Substitutions in a minibinder against the copper chaperone PCu(A)C

The target is the bacterial copper chaperone PCu(A)C.

Target sequence: MTPGRRRRTVGRGTVGLALVLLLGGCVYYPTVGDLGGVRLLPERGRVVRNGDGALFFVDITSTGKSKDVLVRAETPIAKRAQILSPSGEPLARLQIPGTSFVRLHPGGERVVLLDLTRELKAGEVVIVTLFFEKSGAIGVVSAVE

Starting binder sequence: SRSEKLEKILENLENIPEQIKGFSEKQKKNIAKQYVKLLIEDYPELIKDFKKFVKENPFPDKDFEKLYKEMVKEMDKQQ

Predicted structure:
């Protein structure tokens, strides 16, 4: 009889996986350096379990004068993600006006996460990556509720 | 207790490097900034404890060490 329990101890800080923080080339190289007035700051990401899937919410502050457009989301915890209108219809594009505050929340626009790749535990933190037409990819630190 | 909360924060950070594999350095710095804002907003009393932990503990993995040190650097900028 083989004990099937695997214990991961968060000892003095660390996982045995050697994660390369520098890559020889940039896989997700956004064009966020000089974007001609697009500056996005996503904050307070959260993932709420919902049936067999989950919903993702976030606050997006735009301090630049130019608009951007959210077109896609991805996360390691789900095989698919879909941007939804307030009524729950799929959205291909979500406008982020210049000089604005856009909130994705339960009664409004949001992202549904489908085909979760593992069980989500309340209190854990995951990354949801948002893809914008101008800003490119922006990872969002998101708490699971 | 404060010790238990700090351990939970460190446990949550354990899985972040894998999730950001392939991110550019600028993207990884942004992740560190977001984490710092979360800690300052939700656990302001633990900021000093977190910095002390990072400074006093050897990390067997240099990539995790870089993430934690970037977070401390960001915390110092906000003080």
């Amino acid at each position: 009889m083989t004990p099937g329990r695997r214990r991961r101890t968060v000892g003095r800080g660390t996982v045995g996986l050697a994660l390369v923080l520098l890559l020889g080339g940039c896989v997700y190289y956004p064009t966020v350096g000089d974007l001609g007035g697009v500056r996005l700051l996503p904050e307070r990401g959260r993932v709420v379990r919902n049936g067999d899937g989950a919903l993702f919410f976030v606050d997006i502050t735009s301090t630049g004068k130019s608009k951007d457009v959210l077109v896609r989301a991805e996360t390691p915890i789900a095989k698919r993600a879909q941007i939804l209108s307030p009524s729950g219809e799929p959205l291909a594009r979500l406008q982020i006006p210049g000089t604005s505050f856009v909130r994705l929340h339960p009664g409004g626009e949001r992202v549904v996460l489908l085909d979760l790749t593992r069980e989500l535990k309340a209190g854990e933190v995951v990354i949801v990556t948002l893809f914008f037409e101008k800003s490119g990819a922006i990872g969002v630190v998101s708490a699971v509720e | 207790s404060r010790s238990e909360k700090l351990e939970k924060i460190l446990e949550n950070l354990e899985n972040i490097p894998e999730q950001i594999k392939g991110f550019s350095e600028k993207q990884k710095k942004n992740i560190a900034k977001q984490y710092v804002k979360l800690l300052i907003e939700d656990y302001p009393e633990l900021i000093k404890d977190f910095k002390k932990f990072v400074k006093e503990n050897p990390f067997p993995d240099k990539d995790f060490e870089k993430l934690y040190k970037e977070m401390v650097k960001e915390m110092d900028k906000q003080q």

Every structure here is a computed model of binder and target, and every outcome is a prediction rather than a measurement.

Problem: A colleague thinks that the binder's N12T variant binds more poorly than the starting design. Is that true?

Solution: Yes, predicted binding is weaker. In helix 1, the binder's Asn12 hydrogen-bonds to the backbone of target Gly123 and rests against Glu124 and Val125. Threonine bonds to and touches only Val125, and the binder sits differently. Its shorter, branched side chain probably lacks the amide's reach. The starting design remains the running best.

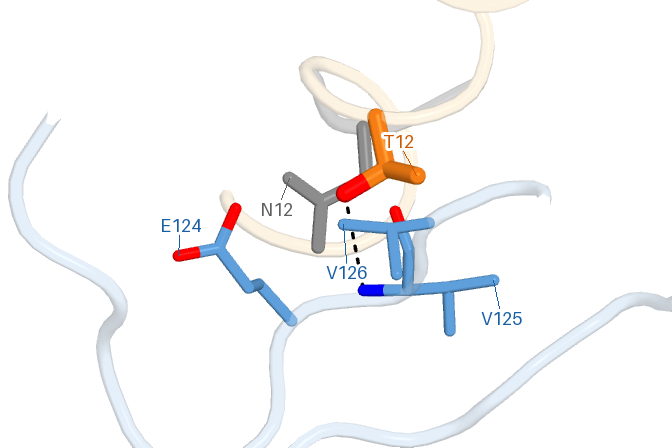
N12T beside target Glu124, Val125 and Val126, with the old side chain gray, the new one orange and target residues blue. The close-ups each come from a single predicted structure, whose polar contacts are dashed; the text follows the consensus of the predictions, so the two can differ.

Problem: Describe the change in predicted affinity resulting from I20K.

Solution: Predicted affinity falls sharply. The binder's Ile20, in helix 1, lies against target Ile127, whereas the lysine design cannot be placed reliably on the target. A charge is plausibly costly beside this nonpolar surface.

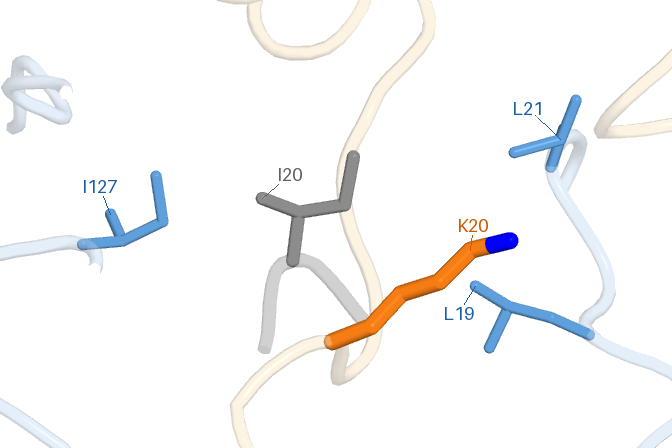
I20K with target Leu19, Leu21 and Ile127.

Problem: How would you characterise the impact of F23I/I31M on the bound state?

Solution: The modelled bound state is greatly destabilised. The binder's Phe23, in a loop, and Ile31, in helix 2, both meet target Ile127, and Ile31 also covers target Gly139 and Val141. After the substitutions, no dependable arrangement emerges. Both replacements are nonpolar, which suggests that shape matters, though their effects cannot be separated.

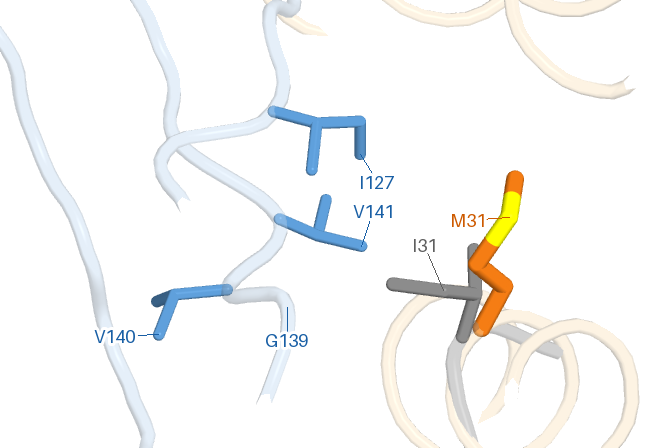
I31M with target Ile127, Gly139, Val140 and Val141.

Problem: What happens to binding in the I9L/I16F/K37R design?

Solution: Predicted binding goes up, and this becomes the running best. In the binder's helix 1, position 9 has no steady target contact either way, and Phe16 only grazes target Ile127, where Ile16 was packed. In helix 2, Arg37 keeps the salt bridge to target Glu43 and adds packing there, despite nearing the positive target Arg44. The binder shifts, bringing its Leu38 onto target Ala143 and taking its Gln19 off target Pro76 and Val126. No single substitution can be credited.

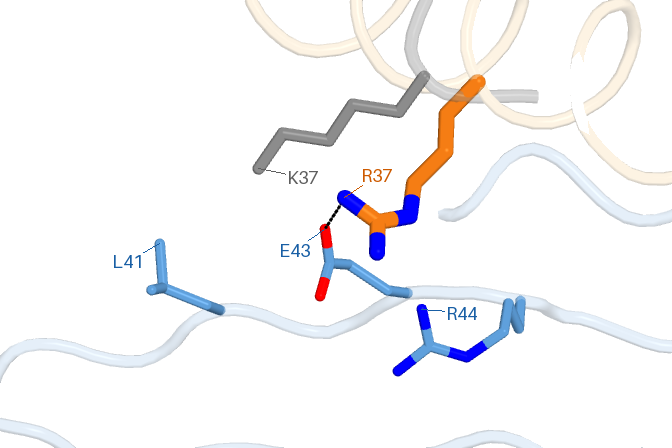
K37R with target Leu41, Glu43 and Arg44.

Problem: Tell me if N12T/R37K compromises binding.

Solution: Yes, predicted binding is badly compromised. Threonine at binder position 12 again gives up target Gly123 and Glu124, and the binder docks differently. Its Lys37 makes the same kinds of contact as arginine, so the contacts point toward position 12 without excluding a cost at 37.

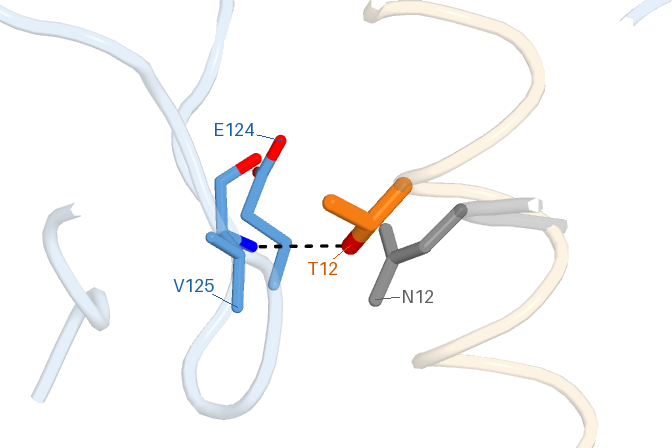
N12T with target Glu124 and Val125.

Problem: Does N12Q/F23D/Y35L make the binder–target association less stable?

Solution: Yes, the association is predicted to be far less stable, with the binder repositioned. Its Gln12 merely brushes target residues 123 to 125, losing asparagine's backbone hydrogen bonds. Its Asp23 leaves target Ile127 and Gly139, and its Leu35, in helix 2, keeps target Val141 but loses Val125. Any of these losses may contribute.

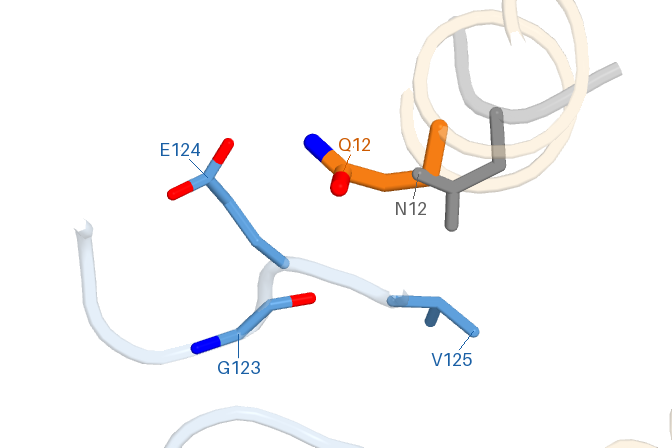
N12Q with target Gly123, Glu124 and Val125.

Problem: My colleague expects the N30Q design to bind more poorly than the running best. Do you agree?

Solution: Yes, predicted binding is much poorer. The binder's Asn30, in helix 2, only skims target Gly139, yet lengthening it by a methylene group leaves no convincing complex. So faint a contact does not explain the result.

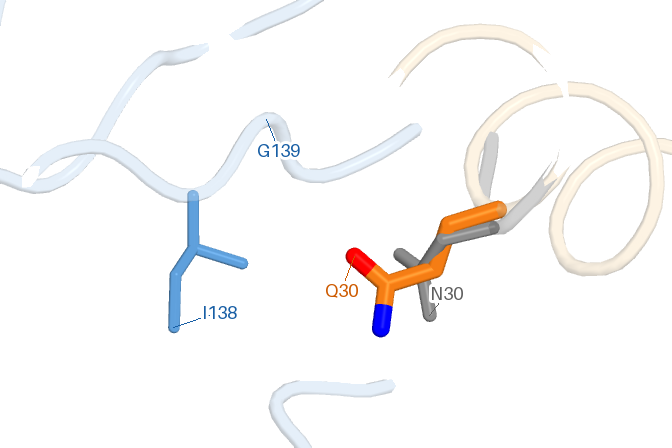
N30Q with target Ile138 and Gly139.

Problem: Describe how predicted affinity responds to I31F.

Solution: Predicted affinity falls steeply. The binder's Ile31 nestles against target Ile127 and Val141, and with phenylalanine the binder's placement becomes uncertain. The rigid ring may be too bulky for a site that accommodates a branched aliphatic side chain.

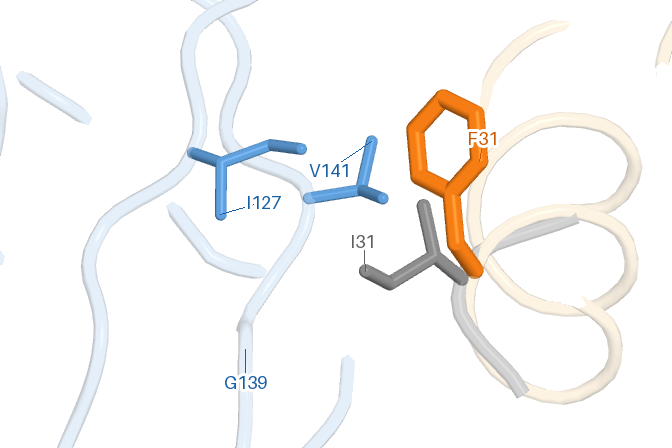
I31F with target Ile127, Gly139 and Val141.

Problem: How would you characterise the effect of N12K/Q34N on the bound state?

Solution: The computed bound state is strongly destabilised, with no trustworthy docking. In the running best, the binder's Asn12 hydrogen-bonds to the target backbone at Gly123 and Val125, and its Gln34, in helix 2, does so at Gly139 and Val141. Lysine removes one amide and asparagine shortens the other's reach, so either could disrupt this pairing with the target's strands.

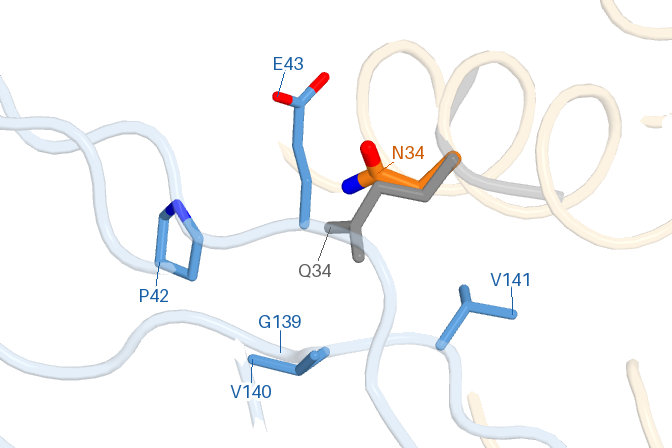
Q34N with target Gly139, Val140 and Val141.

Problem: What happens to binding with S24D/A32V?

Solution: Binding is predicted to go up, and both substitutions join the running best. The binder's loop residue Ser24 has no lasting target contact, while Asp24 leans on target Thr31. Position 32, in helix 2, has none as either alanine or valine. Meanwhile the binder's Asn12 and Gln19 lose hydrogen bonds to the backbone of target Val125 and Ile127, respectively. The new loop contact or altered packing within the binder may outweigh those losses, but neither substitution is tested alone.

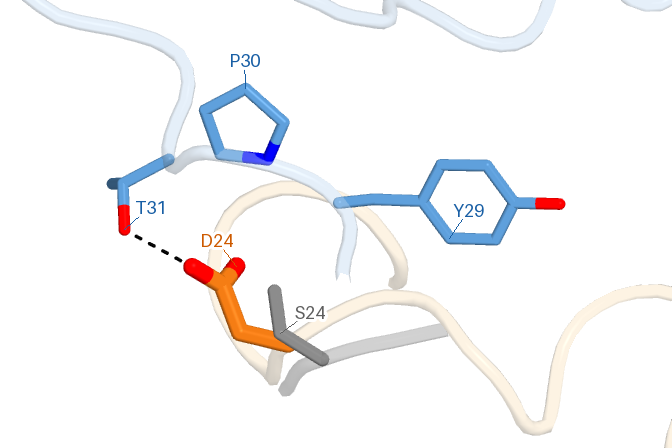
S24D with target Tyr29, Pro30 and Thr31.

Problem: Tell me whether I20T compromises binding.

Solution: No, predicted binding is about the same, and the running best is unchanged. The binder's Ile20 now has only glancing contact with target Ile127, as does threonine. As the binder shifts, its Asn12 and Gln19 recover their lost hydrogen bonds and Gln19 meets target Val126, but its Leu38 leaves target Ala143. These changes may roughly cancel.

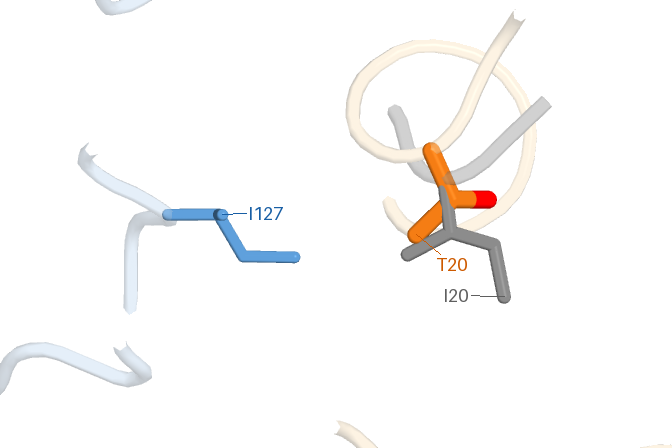
I20T with target Ile127.

Problem: Does Q27F/Q34A make the association less stable?

Solution: Yes, the modelled association is much less stable, and the binder finds no well-defined position. Its Gln27, in helix 2, hydrogen-bonds to the backbone of target Pro30 and Ala137 and touches Thr31, while its Gln34 bonds to target Gly139 and Val141. Neither new side chain can form hydrogen bonds, a likely reason for the joint loss.

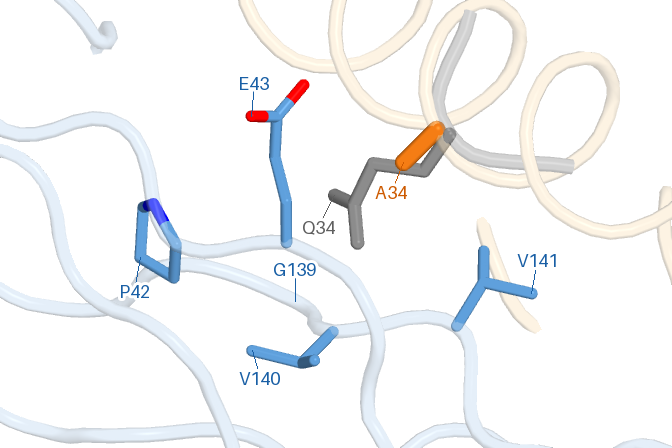
Q34A with target Gly139, Val140 and Val141.

Problem: A colleague suspects that the F64M design binds more poorly than the running best. What is your opinion?

Solution: It is instead predicted to bind more strongly, and it becomes the running best. Binder position 64, in helix 4, makes no steady target contact before or after. Elsewhere, the binder's Asn12 and Gln19 gain hydrogen bonds to the backbone of target Val125, and its Phe23 settles against target Ile127. The effect appears indirect, perhaps because flexible methionine adjusts how the helices fit together.

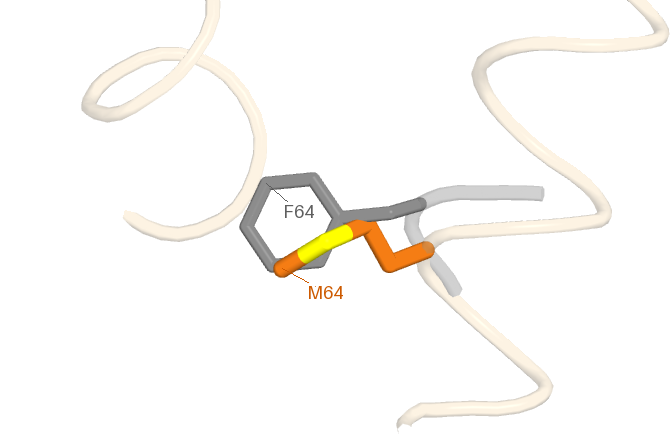
F64M, with no target residue near enough to be drawn.

Problem: Describe the change in predicted affinity with I20L/I31E.

Solution: Predicted affinity drops greatly. The binder's Leu20, like isoleucine, scarcely reaches target Ile127. Its Glu31 keeps target Ile127 and Gly139 and adds a backbone hydrogen bond to the latter, but loses Val141. The binder's Asn12 also lets go of target Val125, although its Phe16 and Gln19 gain packing. A carboxylate on a nonpolar patch is the likelier culprit, though this pair does not isolate it.

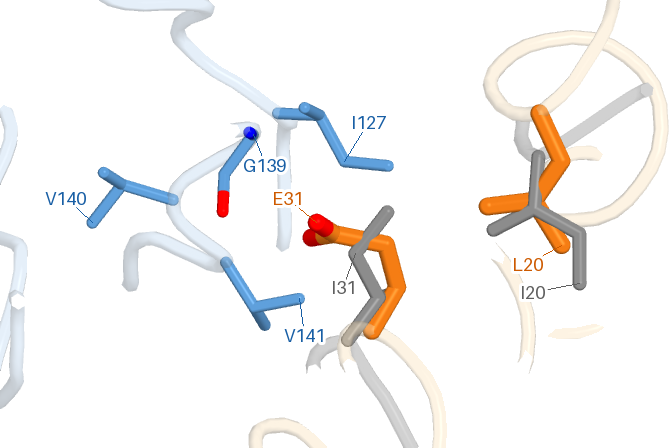
I20L/I31E with target Ile127, Gly139, Val140 and Val141.

Problem: How would you characterise the impact of K8V/Q34M on the bound state?

Solution: The predicted bound state is heavily destabilised. In the binder's helix 1, Lys8 hydrogen-bonds to the backbone of target Ala122, whereas valine simply rests on target Glu124. The binder's Met34 still touches target Val141 but lacks glutamine's backbone bonds. Its Ile31 also loses target Val141, and its Glu41 loses a salt bridge to target Arg44. A new salt bridge from binder Glu11 to target Lys121 and a hydrogen bond from binder Gln19 to target Ile127 apparently fail to compensate.

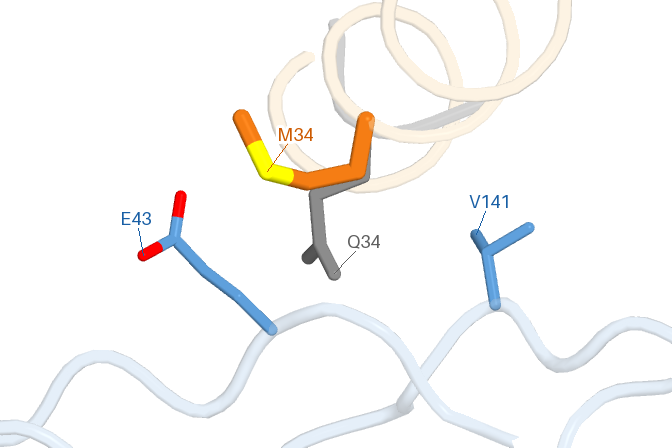
Q34M with target Glu43 and Val141.

Problem: What happens to binding in the N12L/Q34A design?

Solution: Expected binding goes far down, and no credible complex results. The binder's Asn12 and Gln34 both give way to nonpolar side chains, which presumably removes their grip on the target backbone at Gly123, Val125, Gly139 and Val141.

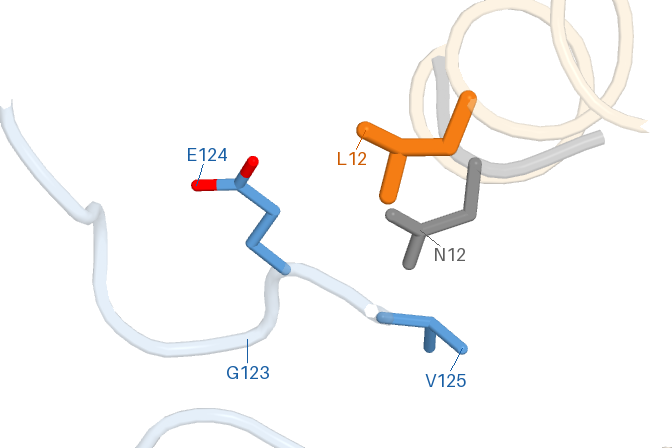
N12L with target Gly123, Glu124 and Val125.

The best design overall carries I9L/I16F/S24D/A32V/K37R/F64M. It is predicted to bind far better than the starting design, and its interface is modelled with confidence.

Final binder sequence: SRSEKLEKLLENLENFPEQIKGFDEKQKKNIVKQYVRLLIEDYPELIKDFKKFVKENPFPDKDMEKLYKEMVKEMDKQQ

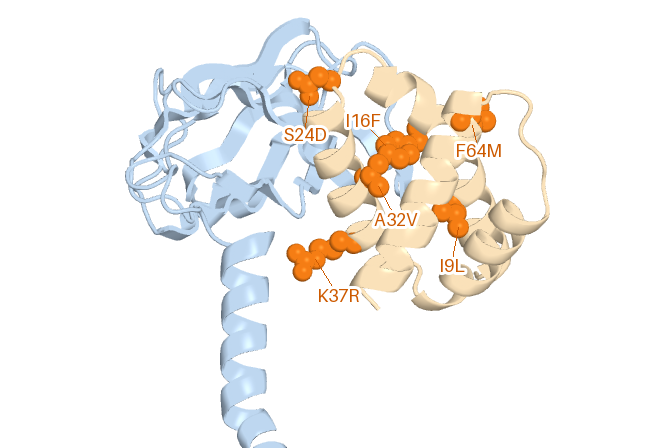
The final complex, with the target pale blue, the binder pale orange and side chains that differ from the start as orange spheres.

The predictions favor a binder that offers amide side chains to the backbone of the target's strands: Asn12 to target Gly123 and Val125, Gln19 to target Val125, Gln27 to target Ala137, and Gln34 to target Gly139 and Val141. Alongside these, they favor nonpolar cover for target Val125, Ile127 and Val141, supplied by the binder's aromatic Phe23 and Tyr35 and aliphatic Ile31 and Leu38. The binder's Lys8 adds a backbone bond to target Ala122, and its Arg37 and Glu41 complement the charges of target Glu43 and Arg44.

The predictions disfavor replacing the binder's Asn12 or Gln34, even with the other amide, although Gln34 is only ever changed in combination. They also disfavor a ring, and probably a charge, at binder position 31, lysine at 20 and glutamine at 30. The predicted gains all leave the central amides and Ile31 in place, and come from substitutions around them or away from the interface.